# Side-chain swaps in a minibinder against an Acinetobacter PH domain-containing protein

The target is a PH domain-containing protein from Acinetobacter.

Target sequence: MFIQKGKIRFSQKEVWNLDTHLAKIIFIGLVQFKQSKRHGTPSAFLTESTIEHPFGTATEETRQAWEETLDQMIYAFSPQQEYDEIEPSIYDLKIIEDVERQSNSDDSIPIKMLTIPKAGITERDIETYKQRKQQWEQADILKREQGRILFAKYFHCLWD

Starting minibinder: MSAAERRLKKRRLRRLVREKFGDVGIPLENIIVPGVVELLLDGDDGVELAVVLIYAASGADDDDEYDEYEDHLEEVLDEFRREDR

In silico complex, binder last:
Amino acid sequence: MFIQKGKIRFSQKEVWNLDTHLAKIIFIGLVQFKQSKRHGTPSAFLTESTIEHPFGTATEETRQAWEETLDQMIYAFSPQQEYDEIEPSIYDLKIIEDVERQSNSDDSIPIKMLTIPKAGITERDIETYKQRKQQWEQADILKREQGRILFAKYFHCLWD
Amino acid sequence: MSAAERRLKKRRLRRLVREKFGDVGIPLENIIVPGVVELLLDGDDGVELAVVLIYAASGADDDDEYDEYEDHLEEVLDEFRREDR
Repeated sequence: MFIQKGKIRFSQKEVWNLDTHLAKIIFIGLVQFKQSKRHGTPSAFLTESTIEHPFGTATEETRQAWEETLDQMIYAFSPQQEYDEIEPSIYDLKIIEDVERQSNSDDSIPIKMLTIPKAGITERDIETYKQRKQQWEQADILKREQGRILFAKYFHCLWD
Repeated sequence: MSAAERRLKKRRLRRLVREKFGDVGIPLENIIVPGVVELLLDGDDGVELAVVLIYAASGADDDDEYDEYEDHLEEVLDEFRREDR
């Protein structure tokens, strides 16, 4: 993204993946906003009105609830991770001879990389890993959806 | 670059970033470090954004800390490139 002649410009590649590029801007902006600590607590997070505090008050609990809301927004716009980047993989990369490739005129042996289960991994272990991966992926989708909903709901509160 | 190769590069970069910034005490490390790694892999503009992200996450407001974090990320990239070759 850049500004040219008073217009915001995106490359064609950025427009093809606009959600990804906007998410980077939002992610960095939300991290900076949270870490500045100059922001107030939105009215939805204040205590109820009292005679001594007619507009409500910020307590440690209400401030923490707002910080947790910001954390959920930050997570939603953070880069997508894969399950095997978070949990120890049950697979190894192995180099093997690529017997399907024809190369009879030189001494080199064609190779390819395979992903194979680690030693001692059973078919039951593979099934369990796949099930946990799917469960994690579904939970991650919902977590990011919730953070996007919170971002939309509290967008007007992102000032300091 | 294959998906498997990219995952390996991400794992190596996450290790290097955590080692370089381990004593800084970055909050949300499990989000920020993966974010820095993705930006470092995004090409030329990504490195500058990665410095901005680390600086923002640390809560720093000092130009000397910005320059320090920029230098640290350059060292991470140099080490990563040596291991990649």

All structures and binding effects described here come from computer prediction, and none has been measured.

## V52D

With V52D, in the binder's third helix, the modelled interaction gets stronger. The original valine only grazes target I28, and the aspartate has no lasting contact with the target, so no new interaction explains the gain. One possibility is that this position is largely exposed to water, where a charged group is more at ease than a hydrophobic one. This mutant becomes the best design so far.

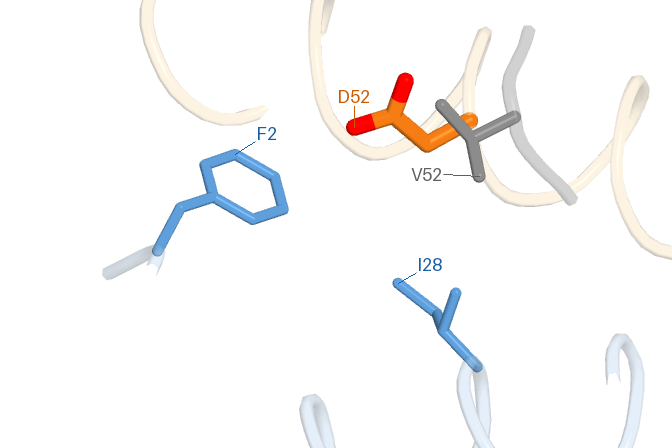
V52D is shown with the old side chain in gray, the new one in orange, and target residues F2 and I28 in blue. Throughout, dashed lines are the polar contacts of just the one model drawn; a bond that most other predictions lack is treated as absent in the text.

## A56R/G59R

A56R/G59R brings a large predicted loss. Before the swaps, binder A56 in the third helix rests against target Q32, and binder G59, in the following loop, brushes target Q35. Afterwards the binder cannot be placed reliably on the target, so the arginines have no contacts to interpret.

Two very small residues have become long and positively charged, and there may be too little room for them. Either swap, or both, could be responsible. Neither is kept.

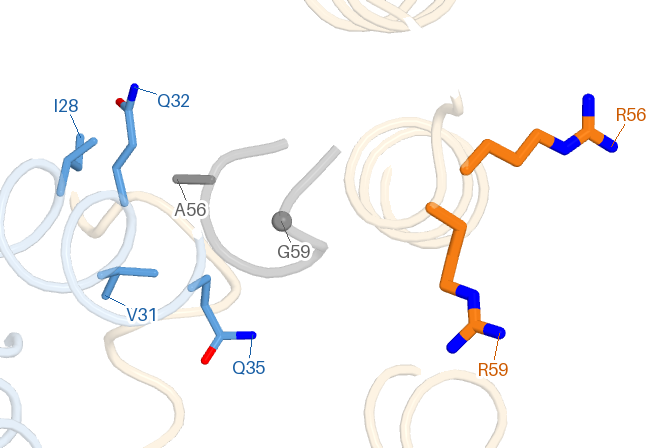
The A56R/G59R mutant is laid onto the earlier design's pose, beside target I28, V31, Q32 and Q35.

## V33I

Predicted affinity is higher with V33I. This position lies in the binder's second helix, and neither valine nor isoleucine makes steady contact with the target from it, which leaves the result unexplained by the interface. Isoleucine keeps valine's branched, hydrophobic character and adds a carbon. It may fill space within the binder and steady the neighbouring residues that do meet the target. The best design so far now carries V52D/V33I.

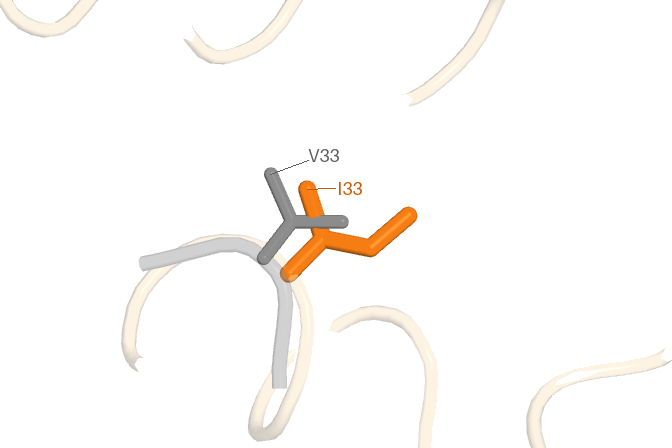
A close-up shows V33I, with no target residue near enough to be drawn.

## L8Y

L8Y leaves computed binding essentially unchanged. In the binder's first helix, the leucine makes only glancing contact with target L93, whereas the tyrosine lies against both L93 and M113 of the target. An aromatic ring is a reasonable partner for these hydrophobic side chains, but a fuller contact need not yield a net benefit. The best design so far retains its leucine.

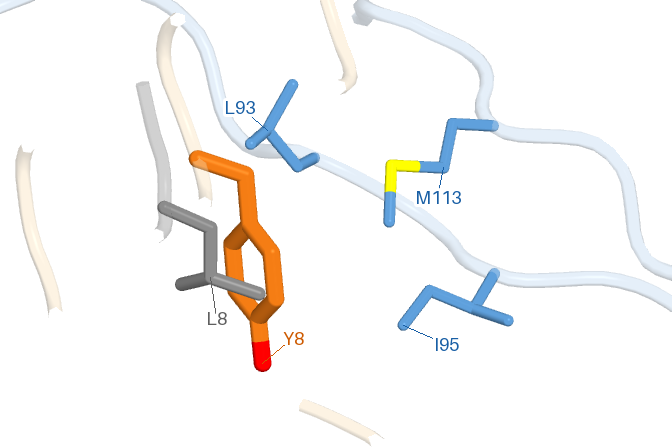
L8Y appears with target L93, I95 and M113.

## S58V

Computed binding goes down with S58V, at the end of the binder's third helix. The serine lightly touches target Q35, and the valine keeps no regular contact. There is also a change farther away: binder L28 loses its hold on target K34, D71 and I74.

Valine lacks serine's hydroxyl and branches close to the backbone, which can be awkward in a helix. It may disturb the helix end enough to shift how the binder sits. The swap is dropped.

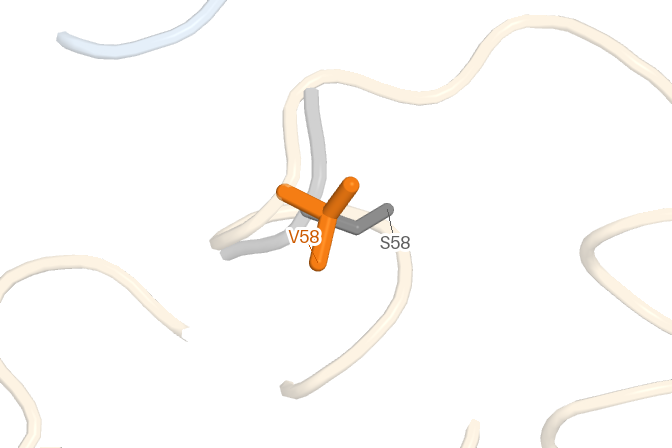
S58V is shown without target residues, as none lies close enough.

## G35A

G35A, in the binder's second helix, is computed to be unfavorable. The glycine just reaches target F27 and P79, and the alanine's methyl group presses against both. Locally that looks attractive, but binder P27 loses contact with target Q35, and binder L53 with target I28.

The methyl may act as a wedge where the helix needs to approach the target closely. A contact gained at the swapped position has to be weighed against what happens elsewhere. Glycine stays.

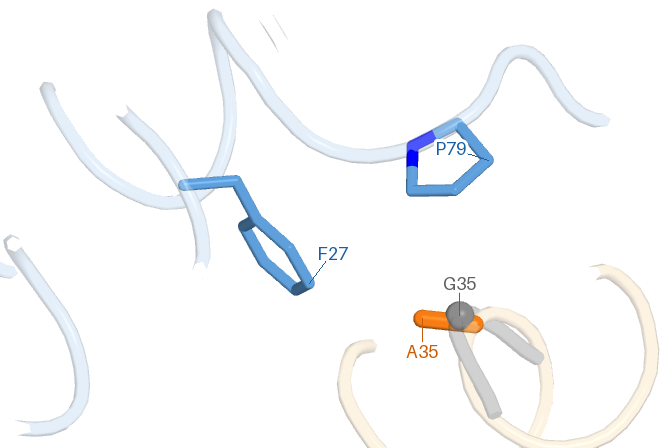
G35A is drawn next to target F27 and P79.

## L8Y/L39W

The pair L8Y/L39W gives a predicted gain. In the binder's first helix, the slight contact of L8 with target L93 gives way to an equally slight one between Y8 and target M113. The bigger change is in the second helix, where L39 meets only target K24, but W39 spreads across target K24, F27, I28 and P79.

Tryptophan's broad ring suits this patch of aromatic and aliphatic side chains, which includes the hydrocarbon stem of the lysine. Because L8Y alone made no appreciable difference on the same background, L39W probably supplies the gain.

The surroundings adjust as well. Binder L49 moves from target I28 to K24, binder P27 picks up target K34, and binder D42 loses its salt bridge to target K24. That ion pair is evidently dispensable in this mutant. Both swaps join V52D/V33I in the best design so far.

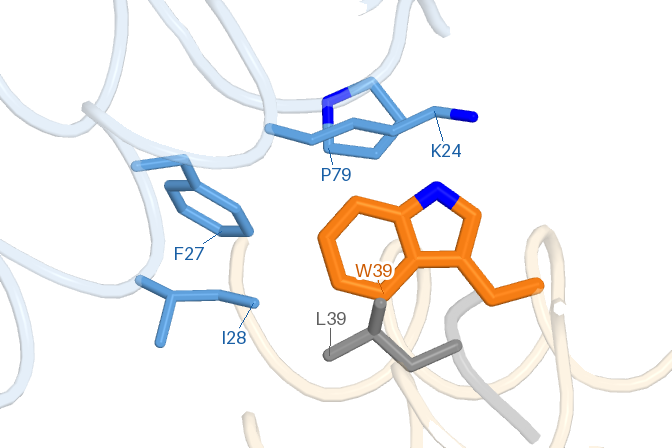
The L39W swap is shown with target K24, F27, I28 and P79.

## P27L

Predicted affinity is lower with P27L, in the loop before the binder's second helix. Proline and leucine both lie against target K34 and Q35, so the immediate partners do not account for the difference. Elsewhere, binder I32 gains contact with target F27, while binder L53 parts from target V31.

Proline's ring restricts the backbone and may hold this loop in a useful shape. Leucine offers hydrophobic surface without that restraint. The proline is retained.

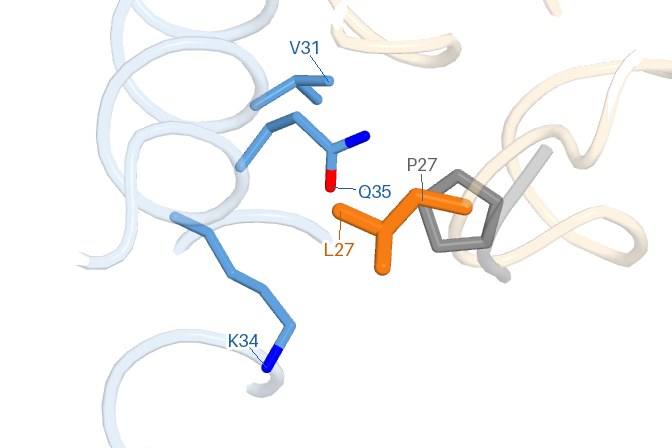
P27L is drawn with target V31, K34 and Q35.

## A4W

With A4W, the modelled interaction is about as strong as before. Near the start of the binder's first helix, the alanine skims target T115, and the tryptophan settles against target L93. As with L8Y alone, an aromatic ring finds a hydrophobic partner in this region without a clear predicted benefit, which suggests that the patch contributes little. The swap is not carried forward.

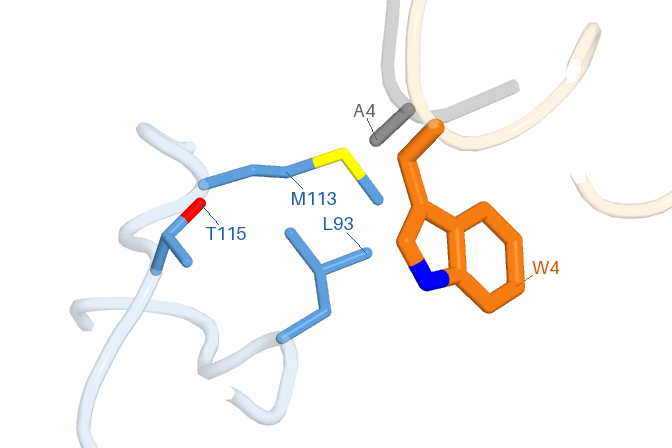
A4W appears alongside target L93, M113 and T115.

## L53I/G59S

Computed binding falls sharply with L53I/G59S. In the binder's third helix, L53 lies against target F27 and V31, and isoleucine keeps these partners while adding target I28. In the following loop, G59 only brushes target Q35, whereas serine nestles against it and hydrogen-bonds to its backbone. Binder D44 also gains a salt bridge to target K13.

Against these additions, binder P27 loses target K34 and Q35, and binder L28 loses target D71. The new contacts may come at the cost of unseating that loop, although this mutant cannot tell us which swap is responsible. Both are discarded.

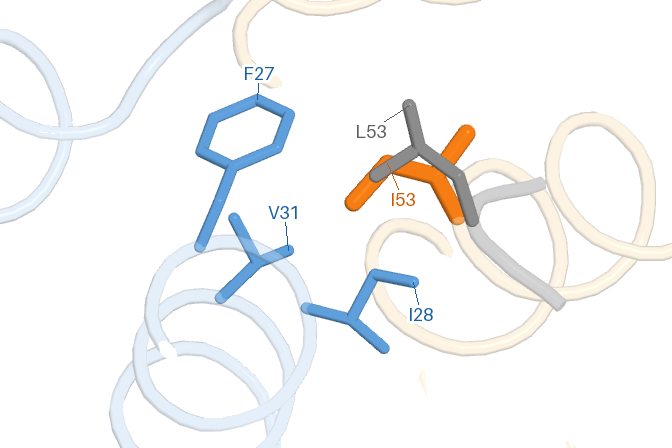
The L53I swap is shown against target F27, I28 and V31.

## G59N

G59N on its own produces a large predicted loss. The binder's glycine, just past the third helix, has only a faint contact with target Q35, yet with asparagine there the complex no longer has a dependable predicted arrangement.

Every mutant so far that replaces G59 has fared much worse, and this one isolates the position. Glycine may be needed because space is tight or because the backbone turns in a way that other residues accommodate less well. Its slight contact is a poor guide to its importance, and it stays in place.

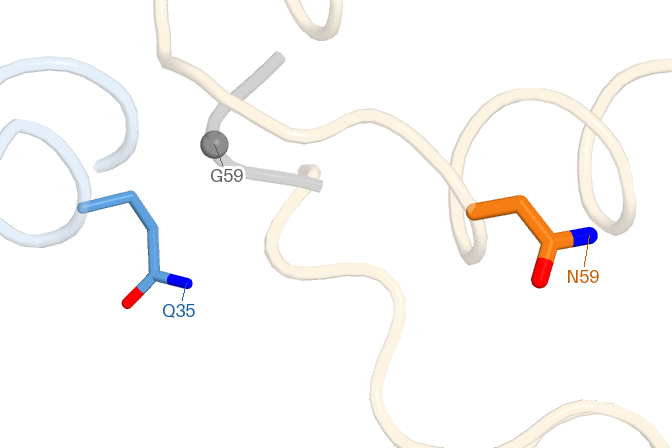
The G59N mutant is overlaid on the earlier design's pose, near target Q35.

## L28K

The modelled interaction gets weaker with L28K. From the loop before the binder's second helix, the leucine lies against target K34, D71 and I74. The lysine holds none of these contacts, and neighbouring binder P27 also loses target K34.

Although target D71 offers an opposite charge, no salt bridge appears. The site seems to suit a hydrophobic group that can cover target I74 and the stem of K34, and the positive charge of K34 may also repel an incoming lysine. Leucine is kept.

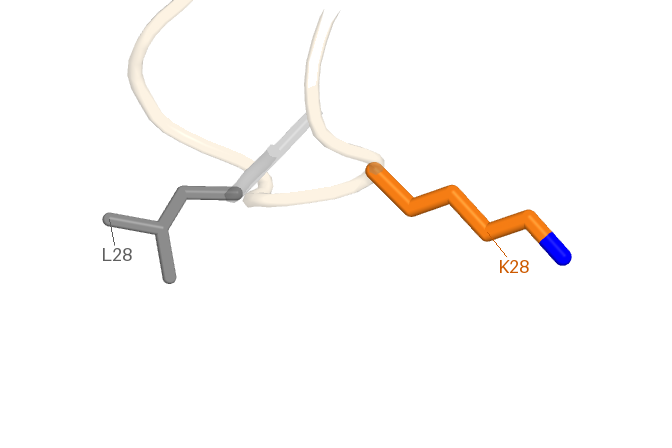
L28K is shown with the old binder laid onto the new pose, and no target residue is within drawing range.

## N30F/P34A

N30F/P34A is computed to be strongly unfavorable. Both positions are in the binder's second helix and engage target Q81, N30 through a backbone hydrogen bond and P34 by resting against it. The mutant's position on the target is too uncertain for new contacts to be assigned.

Phenylalanine puts a bulky ring in place of a small polar group, and alanine removes proline's backbone constraint. Either could upset the fit around target Q81, and their effects cannot be separated here. Neither swap is adopted.

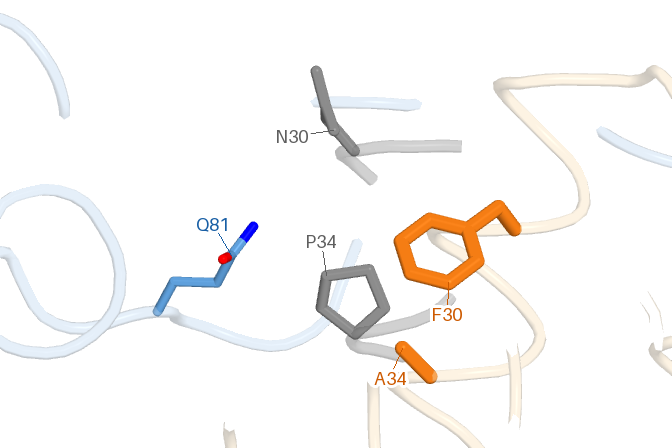
The N30F/P34A mutant is placed on the earlier design's pose, with target Q81 drawn.

## L53M

Predicted affinity is much lower with L53M, in the binder's third helix. Methionine keeps leucine's contacts with target F27 and V31 and extends to target I28, while binder P27 loses target K34. These modest changes do not readily explain so large a drop.

The isoleucine in L53I/G59S also reached target I28 while binder P27 lost contact, though that mutant had a second swap. Leucine's particular shape may matter here, beyond its being hydrophobic. It remains in the design.

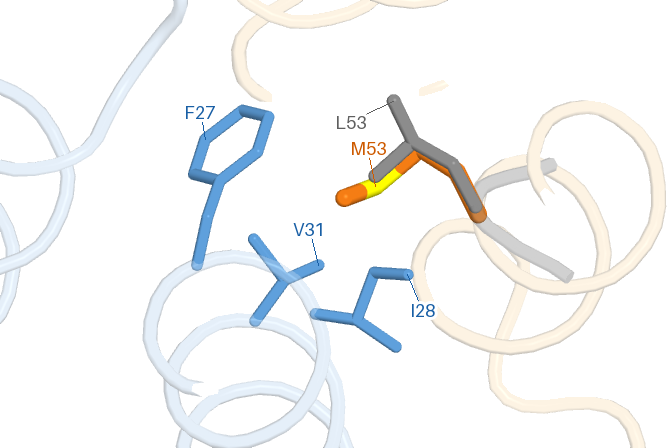
L53M is drawn with target F27, I28 and V31.

## E38W

For E38W, computed binding goes down steeply. The glutamate, in the binder's second helix, lies against target P79, and with tryptophan in its place no trustworthy model of the complex emerges.

Aromatic rings often sit well against proline, but this one may be too bulky for the space, or the lost negative charge may matter. Tryptophan's apparent fit at binder position 39 does not transfer to the position next door, which points in a different direction around the helix. The swap is rejected.

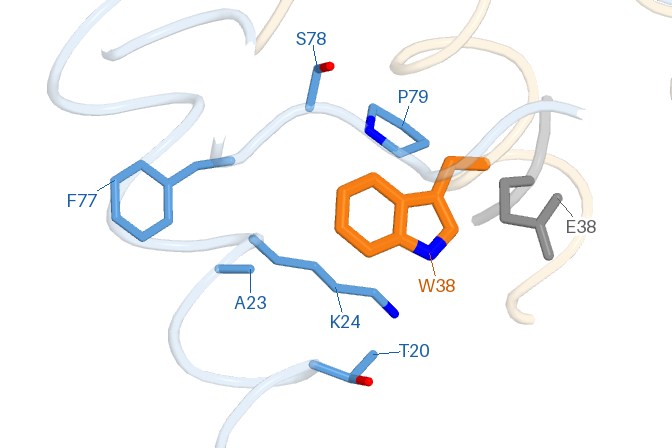
The E38W close-up includes target T20, A23, K24, F77, S78 and P79.

## The final design

The best design overall carries L8Y/V33I/L39W/V52D. Its predicted binding is far stronger than that of the starting minibinder, and its interface is modelled with confidence.

Final sequence: MSAAERRYKKRRLRRLVREKFGDVGIPLENIIIPGVVEWLLDGDDGVELAVDLIYAASGADDDDEYDEYEDHLEEVLDEFRREDR

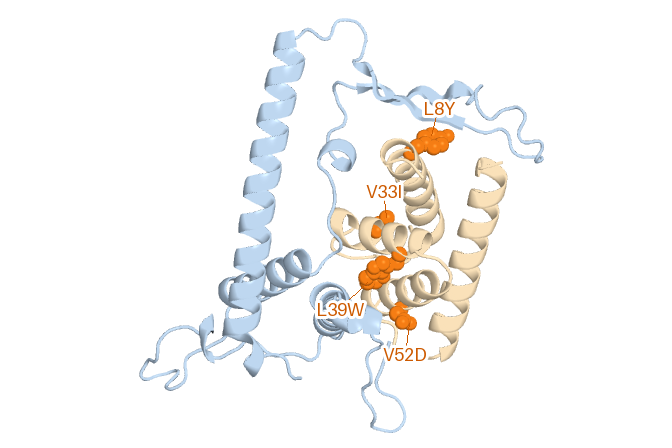
The whole final complex shows the target in pale blue, the binder in pale orange, and the side chains that differ from the start as orange spheres.

## What this target wants from a binder

The predictions favor hydrophobic cover over the target helix bearing K24, F27, I28 and V31. A broad aromatic side chain suits binder position 39, which also reaches target P79, and leucine is preferred at binder position 53, against target F27 and V31. Binder I31, I32, L49 and A56 extend this surface, with I31 also meeting target Y75, though none of them was varied alone.

Around that core, the models favor proline at binder position 27, beside target K34 and Q35, and leucine at 28, against target K34, D71 and I74. They support keeping binder N30 and P34 together at target Q81, and binder E38 at target P79. The final design also has a salt bridge from binder K10 to target E85 and a backbone hydrogen bond from binder A57 to target Q35, both untested by swaps. Away from direct contact, binder I33 and D52 are favored.

The predictions argue against replacing binder G35 or G59, and against valine at binder position 58, lysine at 28, methionine at 53 or tryptophan at 38. Extra aromatic bulk near target L93 offers little on its own. Above all, they favor keeping the binder's P27 and L28 loop seated, since several mutants that add contacts elsewhere while loosening it are computed to bind more weakly.